The starting design is a nanobody that rests its three binding loops, CDR1 to CDR3, on a mostly helical face of an acyl carrier protein from Algoriphagus.

Target sequence: MDDTVQTTKEKILETIIGILKKQKRFKDFEITGKTHLDRDLKMNAVEIAKFARGMEVSFGIQITSNTMVFLRDMESLVFYIDTQIFKKITQV

Starting nanobody: DVQLVESGGGLVQPGGSLRLSCAASGDTSGILVMGWYRQAPGKQRELVATISWSGNTKYADSVKGRFTISRDNAKNTVYLQMNSLRPEDTAVYYCNAVSLVSIPLLFDYWGQGTLVTVSS

Computed backbone of the complex, before any changes:
Amino acid sequence: MDDTVQTTKEKILETIIGILKKQKRFKDFEITGKTHLDRDLKMNAVEIAKFARGMEVSFGIQITSNTMVFLRDMESLVFYIDTQIFKKITQV
Amino acid sequence: DVQLVESGGGLVQPGGSLRLSCAASGDTSGILVMGWYRQAPGKQRELVATISWSGNTKYADSVKGRFTISRDNAKNTVYLQMNSLRPEDTAVYYCNAVSLVSIPLLFDYWGQGTLVTVSS
């Protein structure tokens, strides 16, 4: 395998960063797995809702407003998305 | 494309053990889940075990406590340790990988299968 092959975690992370950056305010932000939606990006409820809907469409999963309150950084969203896809694939 | 190569199948006596391996190659960066399915003669293919890159697992009830799935994410390889084998475990075992090909598309890749025969 080529050393430049991106890990699955990083592929999910880059995907959700791309979704977020479709909103103009975030286009030029430097966003990493450690970035917090509230503390670092100061996202309002409308921006959070747009981000959640983008992730739902992109991954074919459901993300409630309660989920977005609980999961406040990019890395925690990555693990949540992984878990939801696993449940969907395995129907658990 | 992702290619899956199984190994480790063979003939074993009841009560014995085998370890199956499945190595993924090609564009492996999007693989979310790998696992094993089996198909015995005259039966439908059934789930045996799956594992996500983050360690979530699922097992068929018929193999719980006897089979263990594990994954080496650095090698994109999944292993199935099969202990206390029984004649009813006889089947062709297929490796499966589920990958993000193009969002939102998930695509299944399958290996060629490896035969496990449990017989006296």
């Amino acid at each position: 395998m080529d050393d430049t092959v991106q890990t699955t975690k990083e592929k999910i992370l880059e995907t959700i960063i791309g979704i977020l950056k479709k909103q103009k305010r975030f286009k030029d932000f430097e966003i990493t797995g450690k970035t917090h939606l509230d503390r670092d990006l100061k996202m309002n409820a409308v921006e959070i809702a747009k981000f959640a809907r983008g992730m739902e469409v992109s991954f074919g999963i459901q993300i409630t407003s309660n989920t977005m309150v609980f999961l406040r950084d990019m890395e925690s969203l990555v693990f949540y998305i992984d878990t939801q896809i696993f449940k969907k694939i395995t129907q658990v | 494309d992702v290619q899956l190569v199984e190994s480790g199948g063979g003939l074993v006596q009841p009560g014995g053990s085998l370890r199956l391996s499945c190595a993924a190659s090609g564009d492996t960066s999007g693989i979310l889940v790998m696992g094993w399915y089996r198909q015995a003669p005259g039966k439908q293919r059934e789930l045996v075990a799956t594992i996500s890159w983050s360690g979530n697992t699922k097992y068929a009830d018929s193999v719980k406590g006897r089979f263990t799935i594990s994954r080496d994410n650095a090698k994109n390889t999944v292993y199935l340790q099969m202990n206390s084998l029984r004649p009813e475990d006889t089947a062709v075992y297929y490796c499966n990988a589920v990958s993000l090909v193009s969002i939102p598309l998930l695509f299944d890749y399958w290996g060629q299968g490896t035969l496990v025969t449990v017989s006296s």

Residues are numbered sequentially along each chain, without an antibody numbering scheme. All structures and outcomes here are model predictions, so experiments could show different effects on binding.

CDR1 lies against the target's Gln6, Thr8, Ile85 and Phe86. In CDR2, Ser52, Trp53 and Ser54 all hydrogen-bond to the target's Asp82, while the binder's Lys58 reaches the target's Thr90. CDR3 stretches across target residues including Ser58, Phe59 and Ile89. This design is the current lead until a variant outperforms it.

Round 1 pairs I51F with P104Q, and the modelled interaction gets weaker. The binder's Ile51 only grazes the target's Phe86, and its Pro104 is similarly loose against the target's Val57 and Ser58. The variant has no reliable placement, and such faint contacts do not explain why.

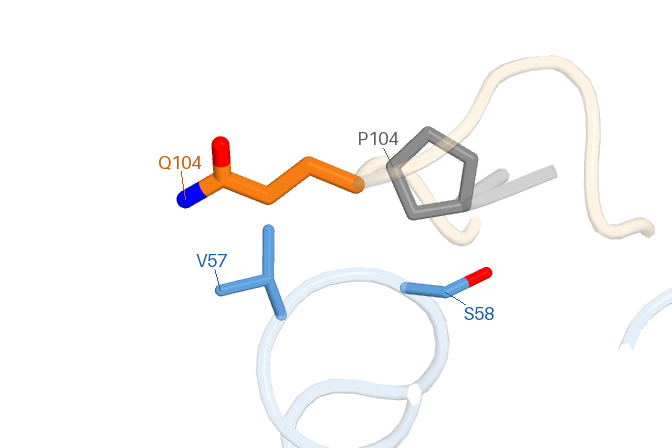
P104Q is shown near the target's Val57 and Ser58, with the old side chain gray, the new one orange and target residues blue. Throughout, dashed lines are the polar contacts of just the one model drawn; only those that persist from model to model count as bonds in the text.

With K58D and V98L in round 2, the nanobody is less likely to bind, by the model. Its Lys58 lies along the target's Phe86, Thr90 and Val92 and hydrogen-bonds to the Thr90 backbone, while its Val98 touches the target's Ile89. The variant does not settle on the target. A short aspartate probably cannot replace lysine's reach or its hydrogen-bond donor, though the bulkier leucine may also matter.

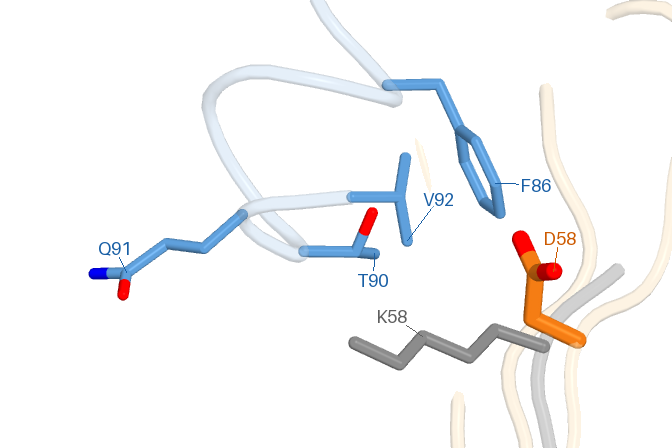
K58D, laid onto the earlier design's pose, appears with the target's Phe86, Thr90 and Val92.

Round 3 brings P104G and L106Y, and the modelled interaction gets stronger. The binder's Gly104 forms a backbone-to-backbone hydrogen bond with the target's Ser58, plausibly because removing proline frees an amide NH and loosens the loop. Its Tyr106 keeps leucine's contact with the target's Ile89, adds Ile85 and Lys88, and hydrogen-bonds to the Phe59 backbone. The binder's Ile103 loses the target's Thr15. Both edits carry forward, with the credit undivided.

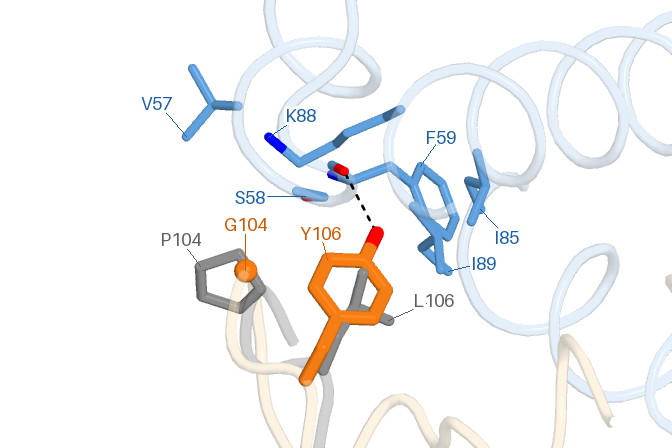
L106Y and P104G are drawn with the target's Ser58, Phe59, Ile85, Lys88 and Ile89.

N56L, alone in round 4, makes binding more likely by the model and joins the current lead. The binder's Asn56 hydrogen-bonds to the target's Asp82 and Thr83 and touches Phe86. Leucine gives up those bonds but packs against all of these residues, and the binder's Leu32 gains the target's Ile89. Beside an aromatic ring, nonpolar packing seems worth more than hydrogen bonds that water could also supply.

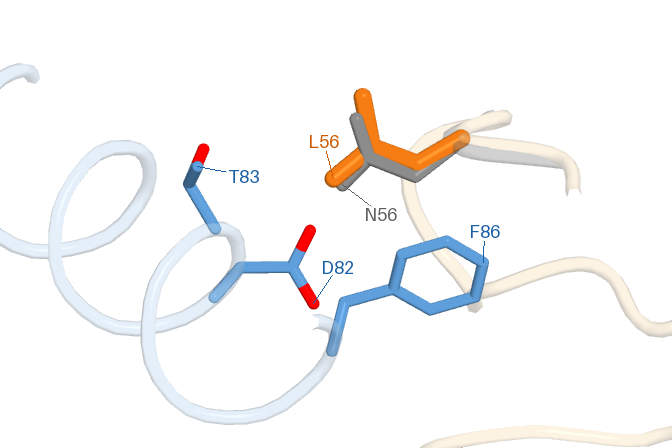
N56L is shown with the target's Asp82, Thr83 and Phe86.

In round 5, G30K, S52A and S54Y leave the modelled interaction much weaker. The binder's Gly30 hardly meets the target, but its Ser52 and Ser54 both hydrogen-bond to the target's Asp82. No dependable pose remains. Alanine removes a hydroxyl and tyrosine moves one far outward, which could disrupt that site, although the edits cannot be separated.

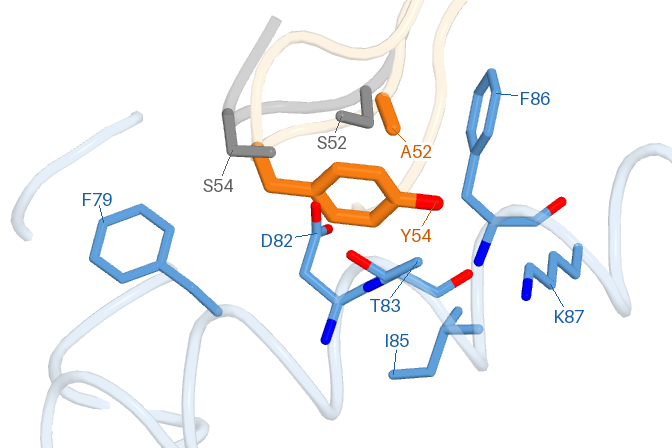
S54Y and S52A, laid onto the earlier design's pose, appear with the target's Phe79, Asp82 and Phe86.

Round 6 tries I51Y and I103G, and the modelled interaction is about unchanged, so the current lead stays. The binder's Tyr51 makes no lasting target contact. Its Gly103 trades isoleucine's packing on the target's Val57 and Ser58 for a backbone hydrogen bond to Ser58. Elsewhere, the binder's Ser29 switches its hydrogen bond from the target's Thr8 to Lys11, its Ser52 loses the bond to Asp82, and its Leu56 leaves Thr83. Gains and losses may roughly cancel.

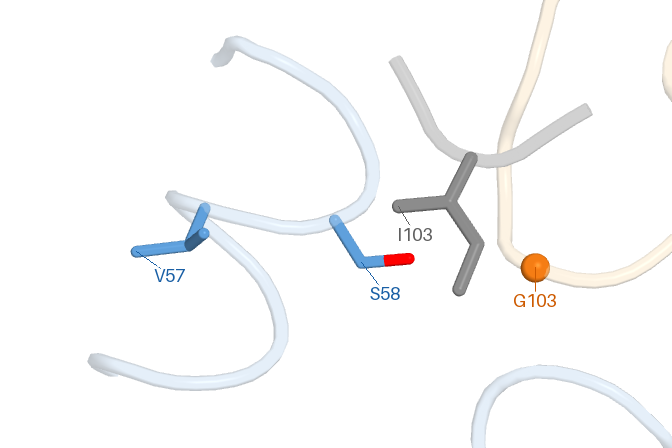
I103G is drawn beside the target's Val57 and Ser58.

After S29K and S52N in round 7, the design is less likely to bind, by the model. The binder's Lys29 lacks serine's backbone hydrogen bond to the target's Thr8 and merely brushes the surface. Its Asn52 keeps serine's contacts with the target's Asp82 and Phe86, but its Trp53 loses the target's Ile12 and Val78, and its Leu32 loses Ile89. Either larger side chain might be nudging the loops out of position.

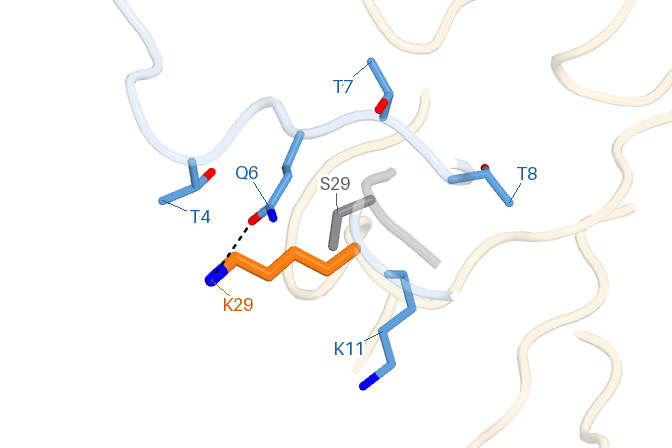
S29K is shown with the target's Gln6, Thr8 and Lys11.

Round 8 combines W53F, S54L and T57I, and the modelled interaction gets stronger. The binder's Phe53 holds tryptophan's place against the target's Thr8, Lys9, Ile12, Val78 and Asp82, without the Phe79 contact or the Asp82 hydrogen bond. Its Leu54 exchanges serine's bond to Asp82 for packing on the target's Val78, Phe79 and Asp82, while its Ile57 stays peripheral. The binder's Leu32 and Tyr106 lose the target's Ile89, and Tyr106 also loses Lys88. Nonpolar coverage again appears to outweigh hydrogen bonds, though no edit is isolated. All three enter the current lead.

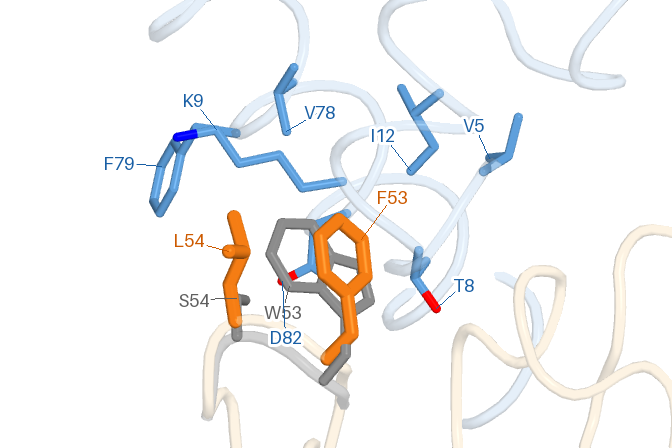
W53F and S54L appear with the target's Thr8, Lys9, Ile12, Val78, Phe79 and Asp82.

Round 9 makes the single edit F53H, and binding becomes far less likely by the model. The binder's Phe53 nestles against the target's Ile12 and Val78, whereas the histidine variant cannot be placed with confidence. A smaller, more polar ring probably fills this greasy spot poorly and costs more to strip of water.

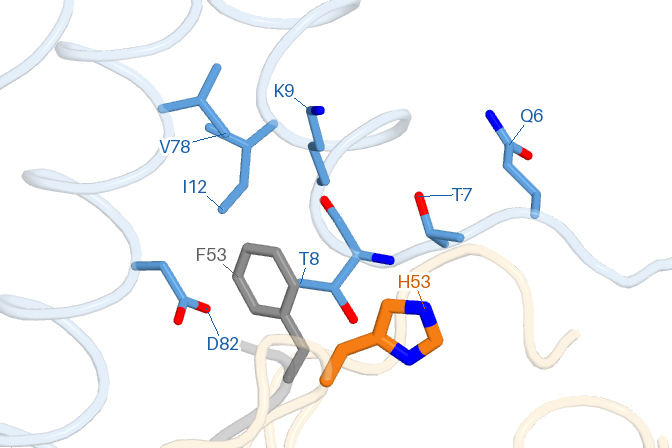
F53H is drawn with the target's Thr8, Lys9, Ile12, Val78 and Asp82.

S52D follows in round 10, and the modelled interaction gets much weaker. The binder's Ser52 hydrogen-bonds to the target's Asp82 beside Phe86, and with aspartate there the complex has no convincing arrangement. The likely cause is one negative carboxylate facing another, with no donor between them.

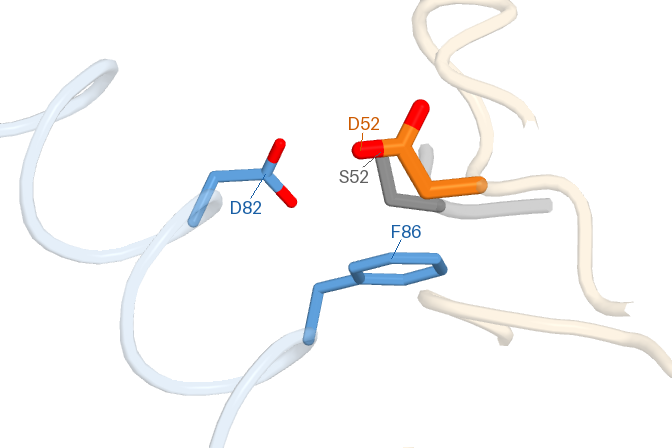
S52D is shown with the target's Asp82 and Phe86.

Round 11 joins L56V to I103G, and the model makes this variant far less likely to bind. In the current lead, the binder's Leu56 covers the target's Thr83 and Phe86, and its Ile103 touches the target's Val57. The variant finds no settled position. Since Gly103 was tolerated in round 6, suspicion falls on valine, which is shorter than leucine and branches closer to the backbone.

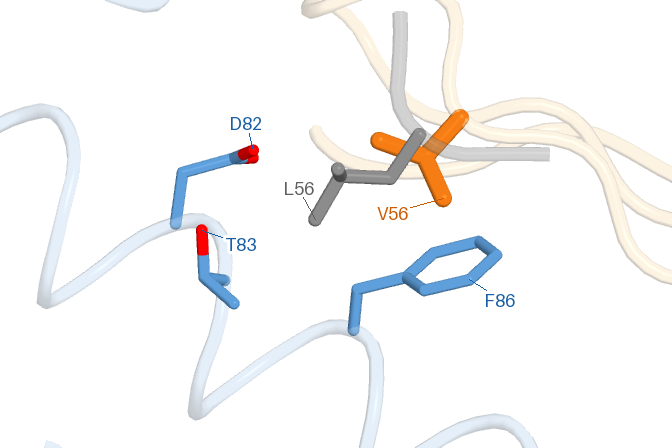
L56V appears with the target's Asp82, Thr83 and Phe86.

L56R and G104S, in round 12, greatly weaken the modelled interaction. The binder's Arg56 keeps leucine's packing, reaches the target's Phe79, forms a salt bridge with Asp82 and hydrogen-bonds to Thr83. Its Ser104 keeps the backbone bond to the target's Ser58 and adds bonds to the Val57 and Ser58 backbone, while its Asn76 picks up the target's Thr4. However, the binder's Phe53 loses Val78 and its Ile103 loses Val57. The contacts do not readily explain so large a drop, and they show that extra polar bonds need not help.

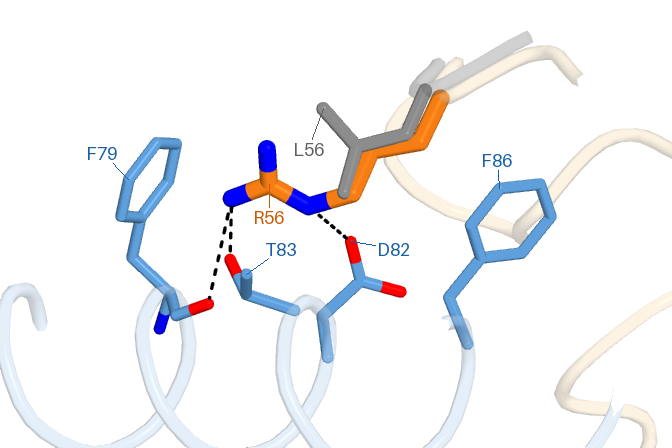
L56R is drawn with the target's Phe79, Asp82, Thr83 and Phe86.

With S52D, I57V and L100Q in round 13, binding is much less likely by the model, and no trustworthy pose emerges. S52D could account for this alone, as round 10 shows. Little is therefore learned about the binder's peripheral Ile57, or about its Leu100, which rests on the target's Phe59.

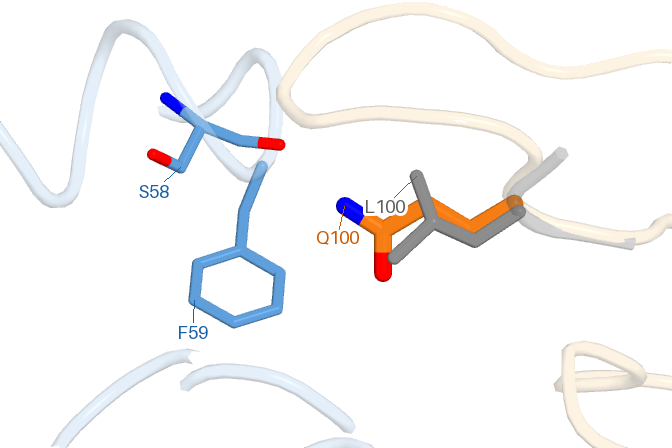
L100Q, laid onto the earlier design's pose, appears with the target's Ser58 and Phe59.

Round 14 applies G30A and F53H, and the modelled interaction is far weaker. The binder's Gly30 only skims the target's Lys11, whereas its Phe53 is well packed. The variant has no clear placement, echoing round 9, so histidine is the probable cause.

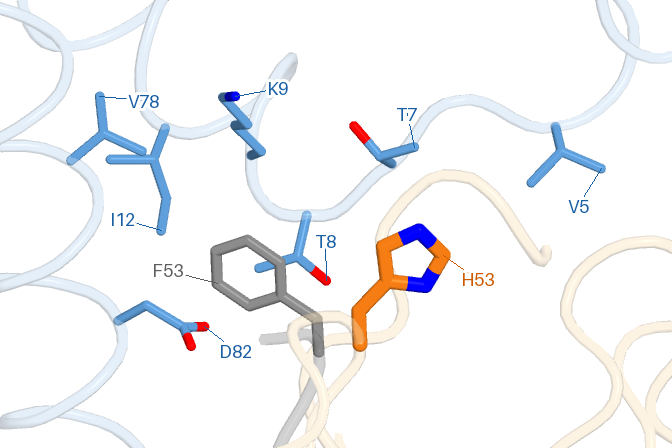
F53H is shown among the target's Thr8, Lys9, Ile12, Val78 and Asp82.

In round 15, G30S and L32V strengthen the modelled interaction, and both pass into the current lead. The binder's Ser30 lightly touches the target's Thr8 and Lys11, and its Val32 keeps leucine's contact with Ile85 while losing Ile12. Elsewhere, the binder's Leu54 gains the target's Lys9 and its Tyr106 regains Lys88. The edited residues add little contact themselves, so the benefit may come from letting the other loops sit closer.

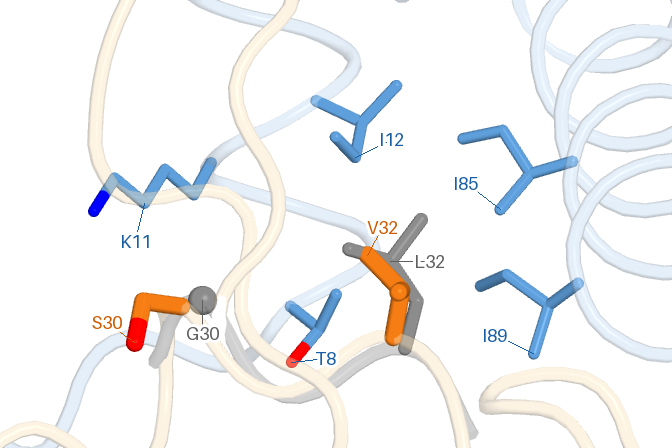
L32V and G30S are drawn with the target's Thr8, Lys11, Ile12 and Ile85.

Round 16 introduces F53Y and G104E, and the design is less likely to bind, by the model. The binder's Glu104 preserves the backbone bond to the target's Ser58. Its Tyr53, however, keeps only the target's Thr8 and Lys9, losing Ile12, Val78 and Asp82. The binder's Leu54 also loses Lys9 and Val78, and its Thr50 leaves Phe86. Tyrosine's hydroxyl may keep the ring out of the nonpolar patch, though glutamate could contribute.

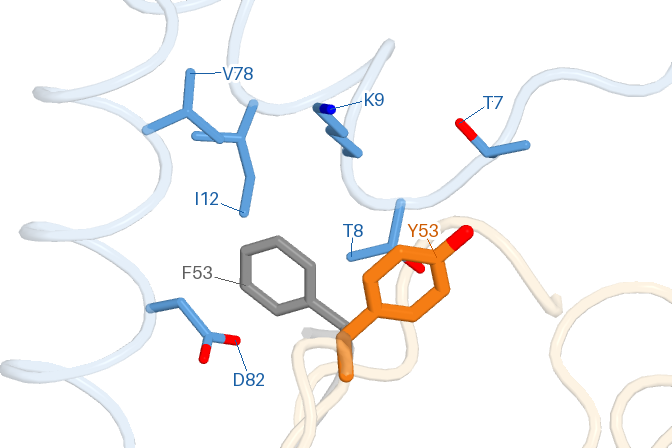
F53Y appears with the target's Thr8, Lys9, Ile12, Val78 and Asp82.

F53W and G104P restore two starting residues in round 17, and the modelled interaction gets much weaker. The binder's Phe53 packs by the target's Ile12 and its Gly104 bonds to the Ser58 backbone, but the variant has no assured pose. Both restored residues were accommodated at the start, so their effect seems to depend on context. Tryptophan might now crowd the binder's Leu54, and proline offers no backbone NH.

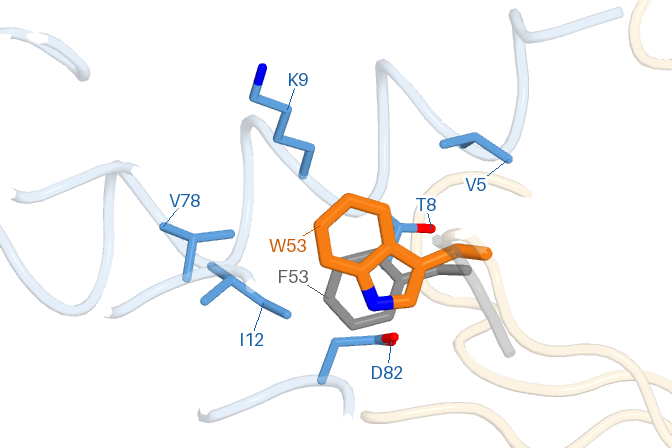
F53W is shown with the target's Thr8, Lys9, Ile12, Val78 and Asp82.

Round 18 tests I103G alone, and the modelled interaction stays about the same, so the edit is not kept. The binder's Ile103 leans on the target's Val57, whereas glycine barely reaches Val57 or Ser58. This side chain appears dispensable, supporting the suspicion of L56V in round 11.

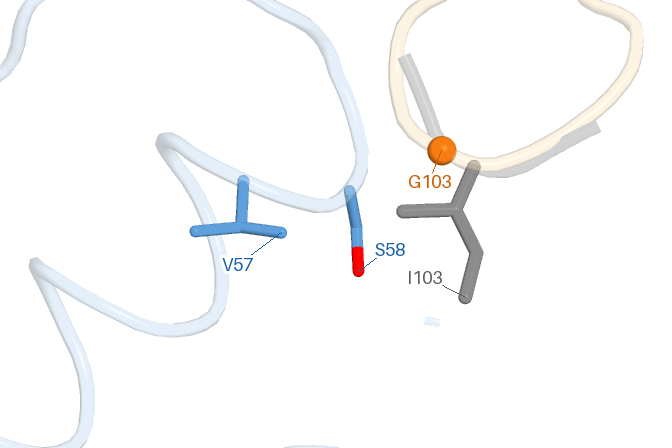
I103G is drawn with the target's Val57 and Ser58.

The best design overall is the one from round 15, carrying G30S, L32V, W53F, S54L, N56L, T57I, P104G and L106Y. Its interface is confidently modelled, and it is far more likely to bind than the start, by the model.

Final nanobody: DVQLVESGGGLVQPGGSLRLSCAASGDTSSIVVMGWYRQAPGKQRELVATISFLGLIKYADSVKGRFTISRDNAKNTVYLQMNSLRPEDTAVYYCNAVSLVSIGLYFDYWGQGTLVTVSS

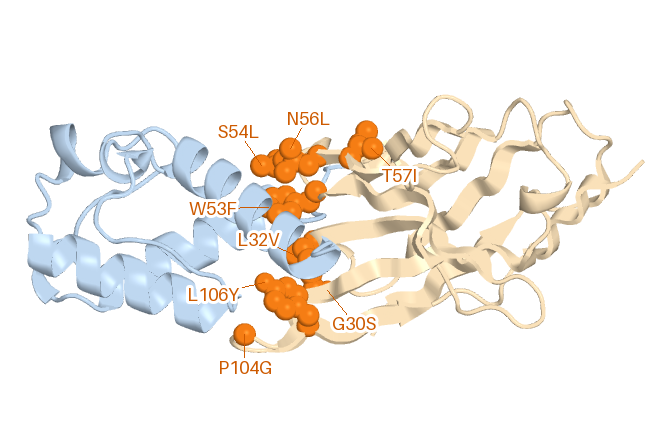
The whole final complex shows the target in pale blue and the binder in pale orange, with side chains that differ from the start as orange spheres.

For this target, the predictions favor a largely nonpolar CDR2 around a small hydrogen-bond donor. That means binder Phe53 against the target's Ile12 and Val78, Leu54 over Val78 and Phe79, and Leu56 over Thr83 and Phe86, with Ser52 bonding to Asp82. At the edges, the favored design uses binder Lys58 to reach the target's Thr90 backbone, a compact Val32 against Ile85, Gly104 to pair with the Ser58 backbone, and Tyr106 to pack by Ile85 and Ile89 while bonding to the Phe59 backbone. Most of these preferences come from combined edits, and binder position 103 seems to matter little.

The predictions argue most clearly against aspartate at binder position 52 and histidine at 53. More tentatively, they disfavor tyrosine at 53, valine or arginine at 56, and proline at 104. They also warn against adding polar contacts at the expense of snug nonpolar packing.